# A minibinder against an actinomycete cupin domain

The target is a cupin type-2 domain-containing protein from Actinomycetes.

Target sequence: MLLIRTRDRERLTPNTIPEGYPASSVGRFRIRTDGTARFDRHHHHVPELWFVAAGAGTVTIGDQQVSVVAGDILHTPADTDHDIIAVRQELLVFWWTAPLPDGVSGAHLHRTGEQAAKHLVTVDREPNHA

The starting design was a helical minibinder of 91 residues: MSVIDKAKKYLRKRAKEAQSKKTKKLIKKLFKVMKKAKEAGESKKNIRKLVKKLERMYEKIKAESEEGNLDYARLSVLDDLMVILKKFLKQ

Backbone model:
């Protein structure tokens, strides 16, 4: 597969990724600023890259909290928790997850039930006044 | 080890790790699905039917949530099972 049109298919997962592809998962996600966005703090057993195509927000990677904007590339090492805790402008993020060794799950892995229960992403934008 | 037994082994591991009631409930349902699948026989035709069933369950769970609020805990169980079954189909 030479081209993935994420406007037609938002993601390929370990189940749908072509054999021999240089990733176990690729796709895009959005974090909206309408107060409904949720995210789960999680890790994978393989590295992941996030490419911020648009927007702005606050991400945690391990113990580090970073402000991100369009043009940024984030690397989450294997077995490192990561999370999105705030959004200022609607985020559009493309991801690439490294290939999985045999028998390794591609799941979002959680250390606690609190991590598995998705939290609301805080919205950090000026209120609109009618 | 048969492909269904591999799937059951995977499900036992995920049952120990499950953090939510919804995920535990799905895993219990999937054990029943695997039992019926083994009784039907492990031909490639029957395993393709099982994959189709898992795909329908996946899409149903995905449709329960808005974009950005997907239940990845449950979806990943189905995704991993389908990887196991599709490896058998390629042999």

The site consisted mostly of polar target loops, including the stretch from E10 to E19 and another from D102 to K118. The binder laid helix 4 across them, with its own loops reaching the edges. Nothing here was measured: the structures were predicted, and each outcome came from comparing one computed interface with another. Every variant was built on, and judged against, the best design so far, called the parent sequence.

## Helix 4 and the binder's loops

K90R changed a lysine near the end of helix 4 that formed a salt bridge with target E19. Predicted affinity was essentially unchanged, and the swap was not kept. Arginine made the same bridge, suggesting that either positive side chain could serve.

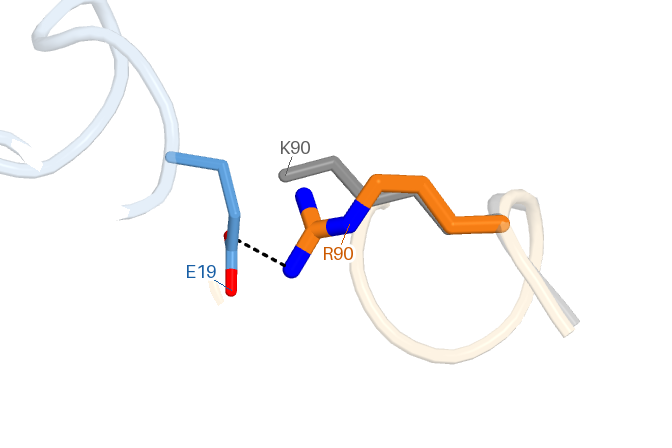
K90R beside target E19, with the old side chain in gray, the new one in orange and target residues in blue. Throughout, dashed lines are the polar contacts of just the one model drawn; a bond that most other predictions lack is treated as absent in the text.

R14S and Q19N came together. Binder R14, in helix 1, grazed target S105 and A107, while loop residue Q19 lay against target G113 and A116 and hydrogen-bonded to the G113 backbone. This variant was predicted to bind more weakly. It had no reliable placement on the target, so any loss of reach from the shorter side chains remained a guess.

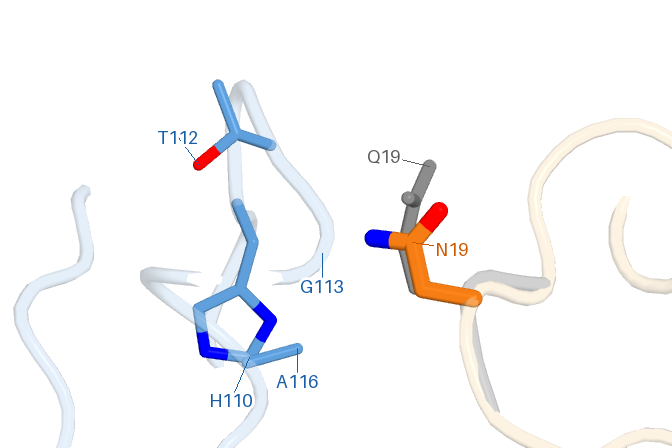
Q19N laid onto the earlier pose, near target H110, T112, G113 and A116.

E67L, L70F and D71S altered the loop before helix 4. Binder E67 paired with target R32 but sat near the like-charged E10; the backbone of binder L70 hydrogen-bonded to target K118, which binder D71 only brushed. Predicted affinity fell, and the pose became uncertain. Removing acids beside basic target residues may have hurt, though no swap was isolated.

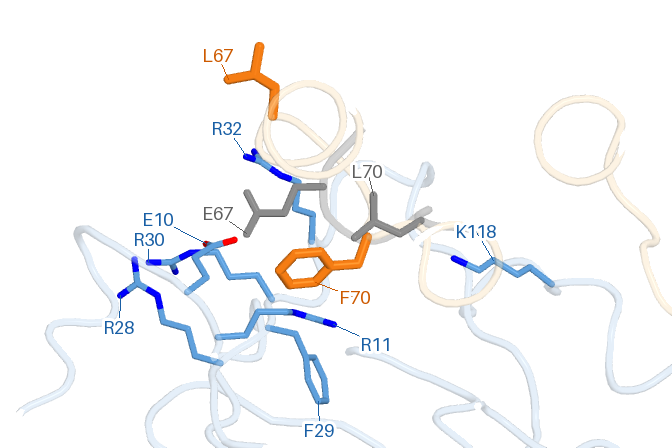
L70F and E67L with target E10, R11, R28, F29, R30, R32 and K118.

K87H and K90D replaced the helix 4 lysines that bridged to target D102 and E19, respectively. The model predicted weaker binding and could not dock the variant convincingly. Histidine is mostly neutral and aspartate would face another acid, so lost charge pairing was a plausible cause.

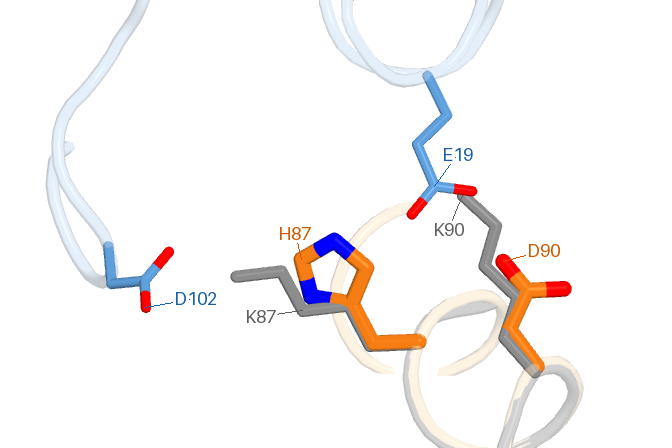
K87H and K90D laid onto the earlier pose, with target E19 and D102.

E67K, Y72W and D79H combined a charge reversal opposite target R32 with changes in helix 4. Binder Y72 hydrogen-bonded to target R11 and rested against R11 and H108; binder D79 hydrogen-bonded to target T13 and the N15 backbone. Affinity was predicted to fall, with no dependable pose. Charge repulsion, the bulkier tryptophan or disrupted hydrogen bonds could each have contributed.

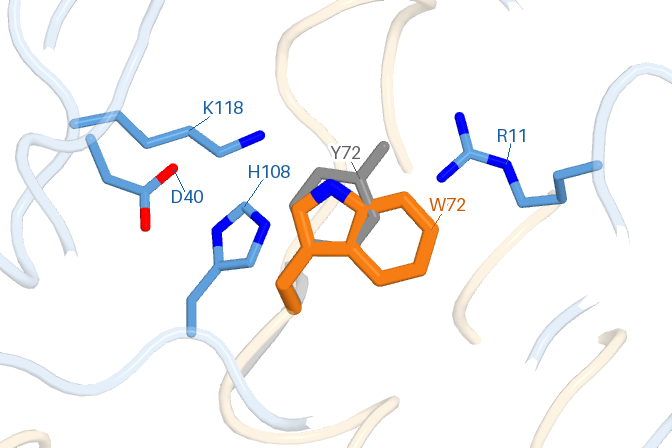
Y72W laid onto the earlier pose, among target R11, D40, H108 and K118.

## Around target E10 and R11

S20D changed a binder loop residue with no consistent target contact, and L70Y changed the leucine whose backbone met target K118. Predicted affinity rose, and this became the parent sequence. D20 still had no steady partner, and Y70 kept the backbone bond. Elsewhere, binder K62 gained a salt bridge to target E10 and binder E67 no longer crowded that acid, although binder Y72 lost its packing on target H108. Better charge matching around E10 may have explained the gain.

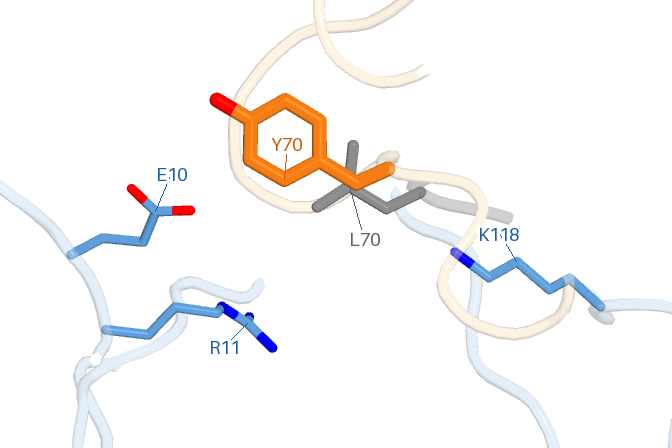
L70Y near target E10, R11 and K118.

S76D replaced a helix 4 serine that sat against target A107. The variant was predicted to bind more tightly and was carried forward. D76 formed a salt bridge with target R11, binder Y58 gained a hydrogen bond to that arginine, and binder Y72 switched its hydrogen bond from R11 to target E10. The carboxylate apparently gave R11 a complementary charge around which the neighboring tyrosines could settle.

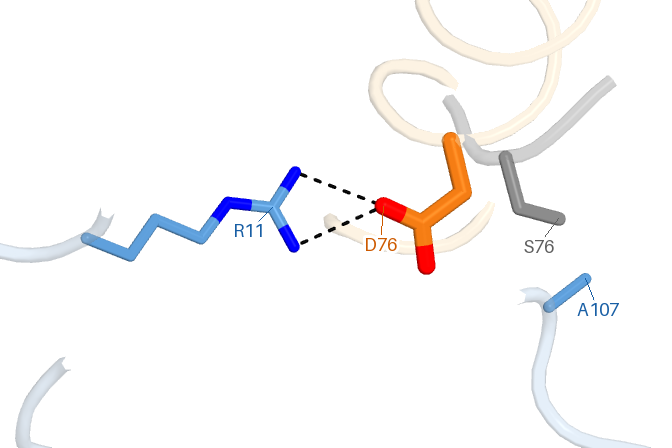
S76D with target R11 and A107.

Q19K, E66G and Y70I all lay in binder loops. Q19 contacted target G113, A116 and A117, E66 skimmed target R32, and Y70 now leaned on target E10. Predicted affinity fell sharply. K19 lay against target T112 and G113, G66 had no stable contact, and I70 made a backbone hydrogen bond to target K118. Losing the ring beside E10 may have mattered, but these contacts did not account for so large a drop.

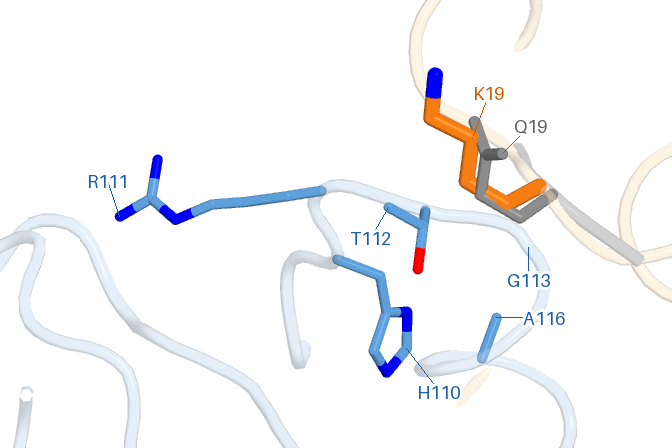
Q19K near target H110, R111, T112, G113 and A116, with the old binder laid onto the new pose.

N69K changed a binder loop residue in glancing contact with target T36, and D79E lengthened the acid that met target T13 and N15. Much weaker binding was predicted, and no trustworthy pose emerged. Glutamate may have overshot the hydrogen bonds that aspartate made, though the added lysine could also have been responsible.

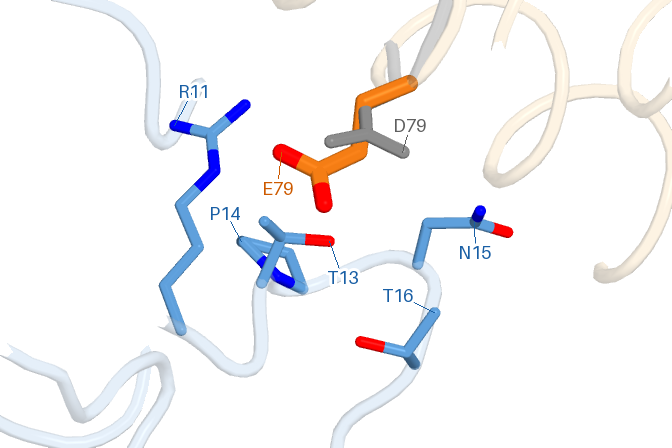
D79E laid onto the earlier pose, beside target R11 and T13 through T16.

Y70I was then tried alone, replacing the ring against target E10. It was predicted to bind more weakly. Isoleucine hardly reached target E10 or K118. Binder K87 paired with target D102, but binder Y58, K62 and E67 lost their bonds to target R11, E10 and R28, respectively, and E67 again approached E10. The tyrosine thus seemed to support a wider polar network. The steeper predicted loss with Q19K and E66G suggested that one or both had added a penalty.

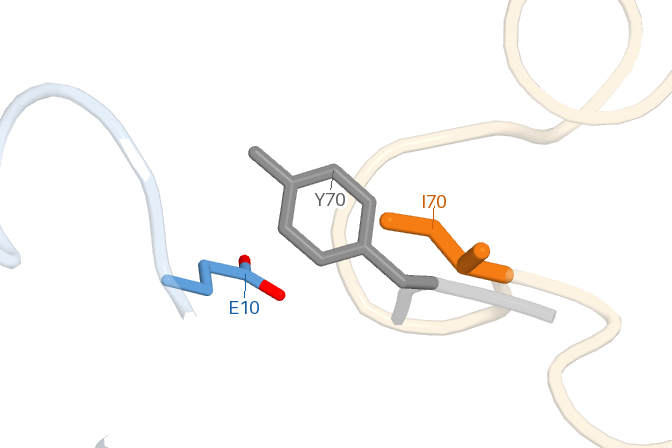
Y70I beside target E10.

## The N15 face and the entrance to helix 4

A73D and M82L both fell in helix 4, where A73 had no regular target partner and M82 rested on target N15. Predicted affinity rose, and both swaps entered the parent sequence. L82 stayed against N15, while D73 made only marginal contact with target K118. Attraction to that lysine or a better fit for leucine was possible, but the contacts did not settle it.

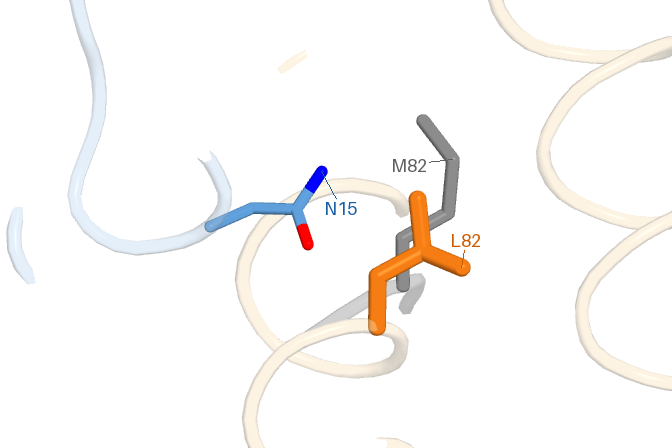
M82L against target N15.

Y72S removed the binder ring that lay on target R11 and hydrogen-bonded to target E10. The prediction was for weaker binding. Serine only grazed target H108 and K118. Binder Y70 picked up hydrogen bonds to target E10 and K118, and binder D76 one to the target H108 backbone, but both Y58 and D76 let go of target R11. The ring had probably held that arginine in position for its partners.

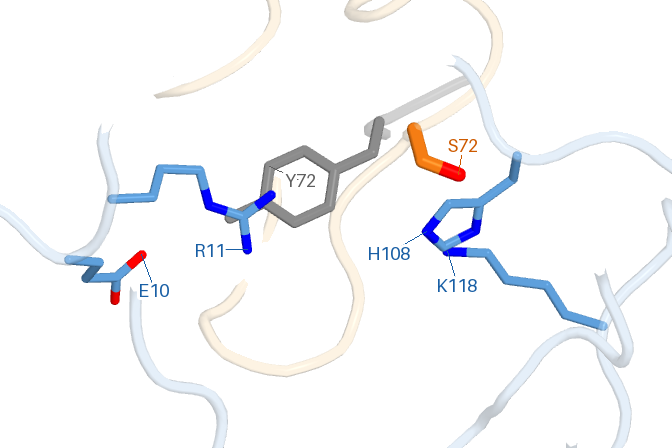
Y72S among target E10, R11, H108 and K118.

E67D shortened the binder acid that now bridged to target R28 and touched E10, while Y70R replaced the tyrosine against E10. This variant was predicted to bind far more weakly. Yet D67 bridged to target R28 and R30, and R70 to target E10. D67 also sat close to E10's like charge, and binder D79 lost its bond to the target N15 backbone. The new ion pairs perhaps came at the price of a poorer seat for helix 4.

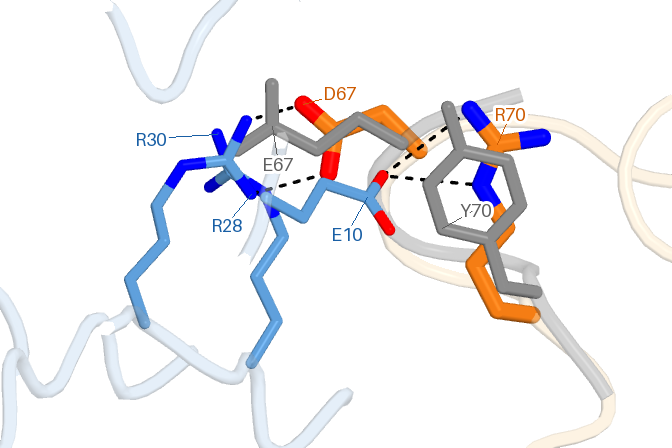
E67D and Y70R with target E10, R28 and R30, the old binder laid onto the new pose.

## The rim and the middle of the site

E17Q, Q19L and G68P changed binder loops. E17 had no lasting target contact, Q19 lay on target G113 and A116, and G68 brushed target R32. Tighter binding was predicted, and all were retained. P68 rested against target R30, and binder A18 settled onto target H110 and T112; Q17 and L19 only skimmed target L109 and A116, respectively. Proline may have stiffened its loop while the other loop fitted closer, but the credit belonged to the set.

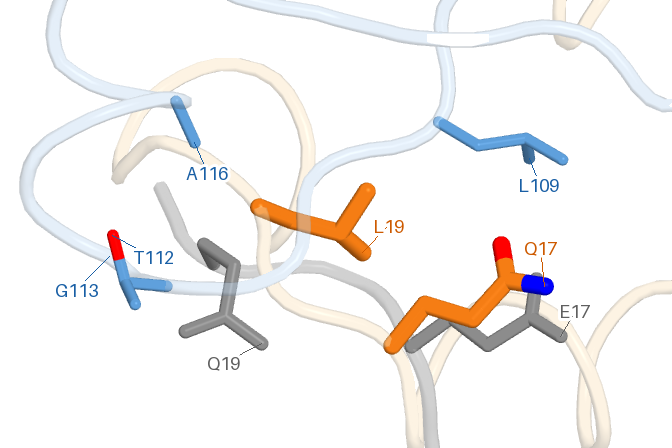
Q19L and E17Q near target L109, T112, G113 and A116.

D73N neutralized a binder aspartate that by now bridged to target K118 while lying near the acidic target D40. Predicted affinity held about level, and the parent sequence stood. N73 hydrogen-bonded to the target A116 backbone, and binder D20 came against A116. These contacts and relief from repulsion may have offset the lost bridge.

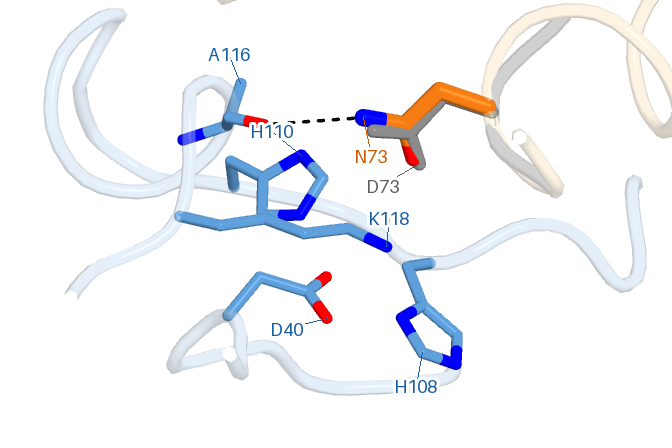
D73N with target D40, H108, H110, A116 and K118.

Y58Q, D79Y and L82R replaced the helix 3 tyrosine bonded to target R11, the aspartate bonded to target T13 and N15, and the leucine against N15. Predicted affinity dropped steeply, and the binder took a different pose. Q58 and R82 had no steady contacts, while Y79 lay against target R9 and hydrogen-bonded to E10. Changing several anchors at once probably undid the original fit.

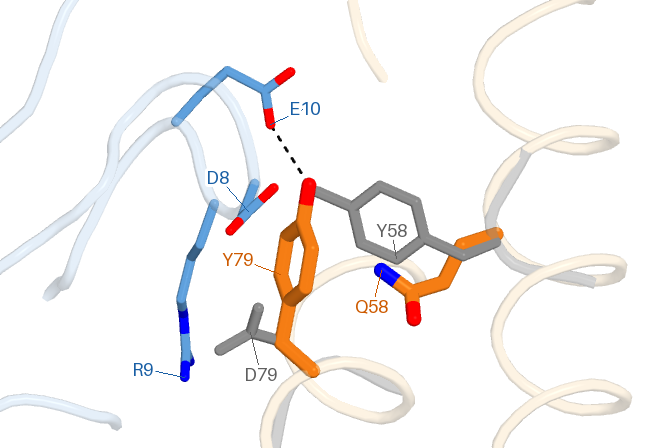
D79Y and Y58Q near target D8, R9 and E10, with the old binder laid onto the new pose.

## The whole interface

The best design carried E17Q, Q19L, S20D, G68P, L70Y, A73D, S76D and M82L. Its interface was modelled with confidence, and it was predicted to bind far more tightly than the starting design.

Final sequence: MSVIDKAKKYLRKRAKQALDKKTKKLIKKLFKVMKKAKEAGESKKNIRKLVKKLERMYEKIKAESEEPNYDYDRLDVLDDLLVILKKFLKQ

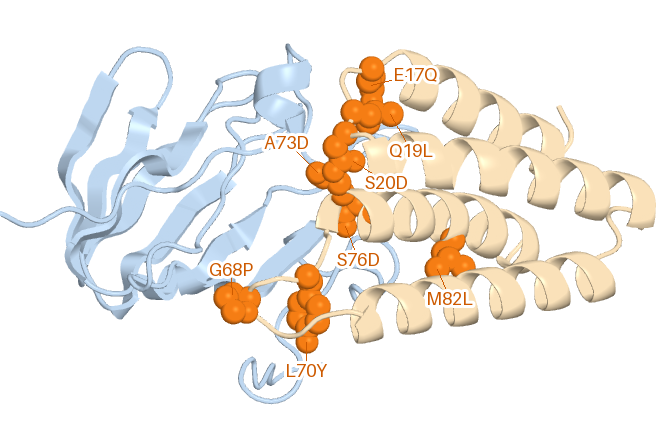
The final complex, with the target in pale blue, the binder in pale orange and side chains that differ from the start as orange spheres.

The predictions favored a polar network around target E10 and R11: aspartate at binder position 76 and tyrosines at 70 and 72, supported by Y58 and K62. Single swaps gave the clearest evidence for 70, 72 and 76. Further along helix 4, the favored design used D79 against target T13 and N15, D80 against target S105, and nonpolar L82 and V83 alongside K86 against N15. Every variant that replaced D79 had lower predicted affinity, although each carried other swaps too.

At the edges, the models favored positive side chains at binder 87 and 90 for target D102 and E19, glutamate at 67 for target R28, and close packing by binder A18 and P68. Position 90 accepted lysine or arginine, and 73 aspartate or asparagine. The predictions argued against trading the tyrosines at 70 and 72 for smaller side chains, removing the positive charges at 87 and 90 together, or chasing extra salt bridges at the expense of the hydrogen bonds made by binder D79.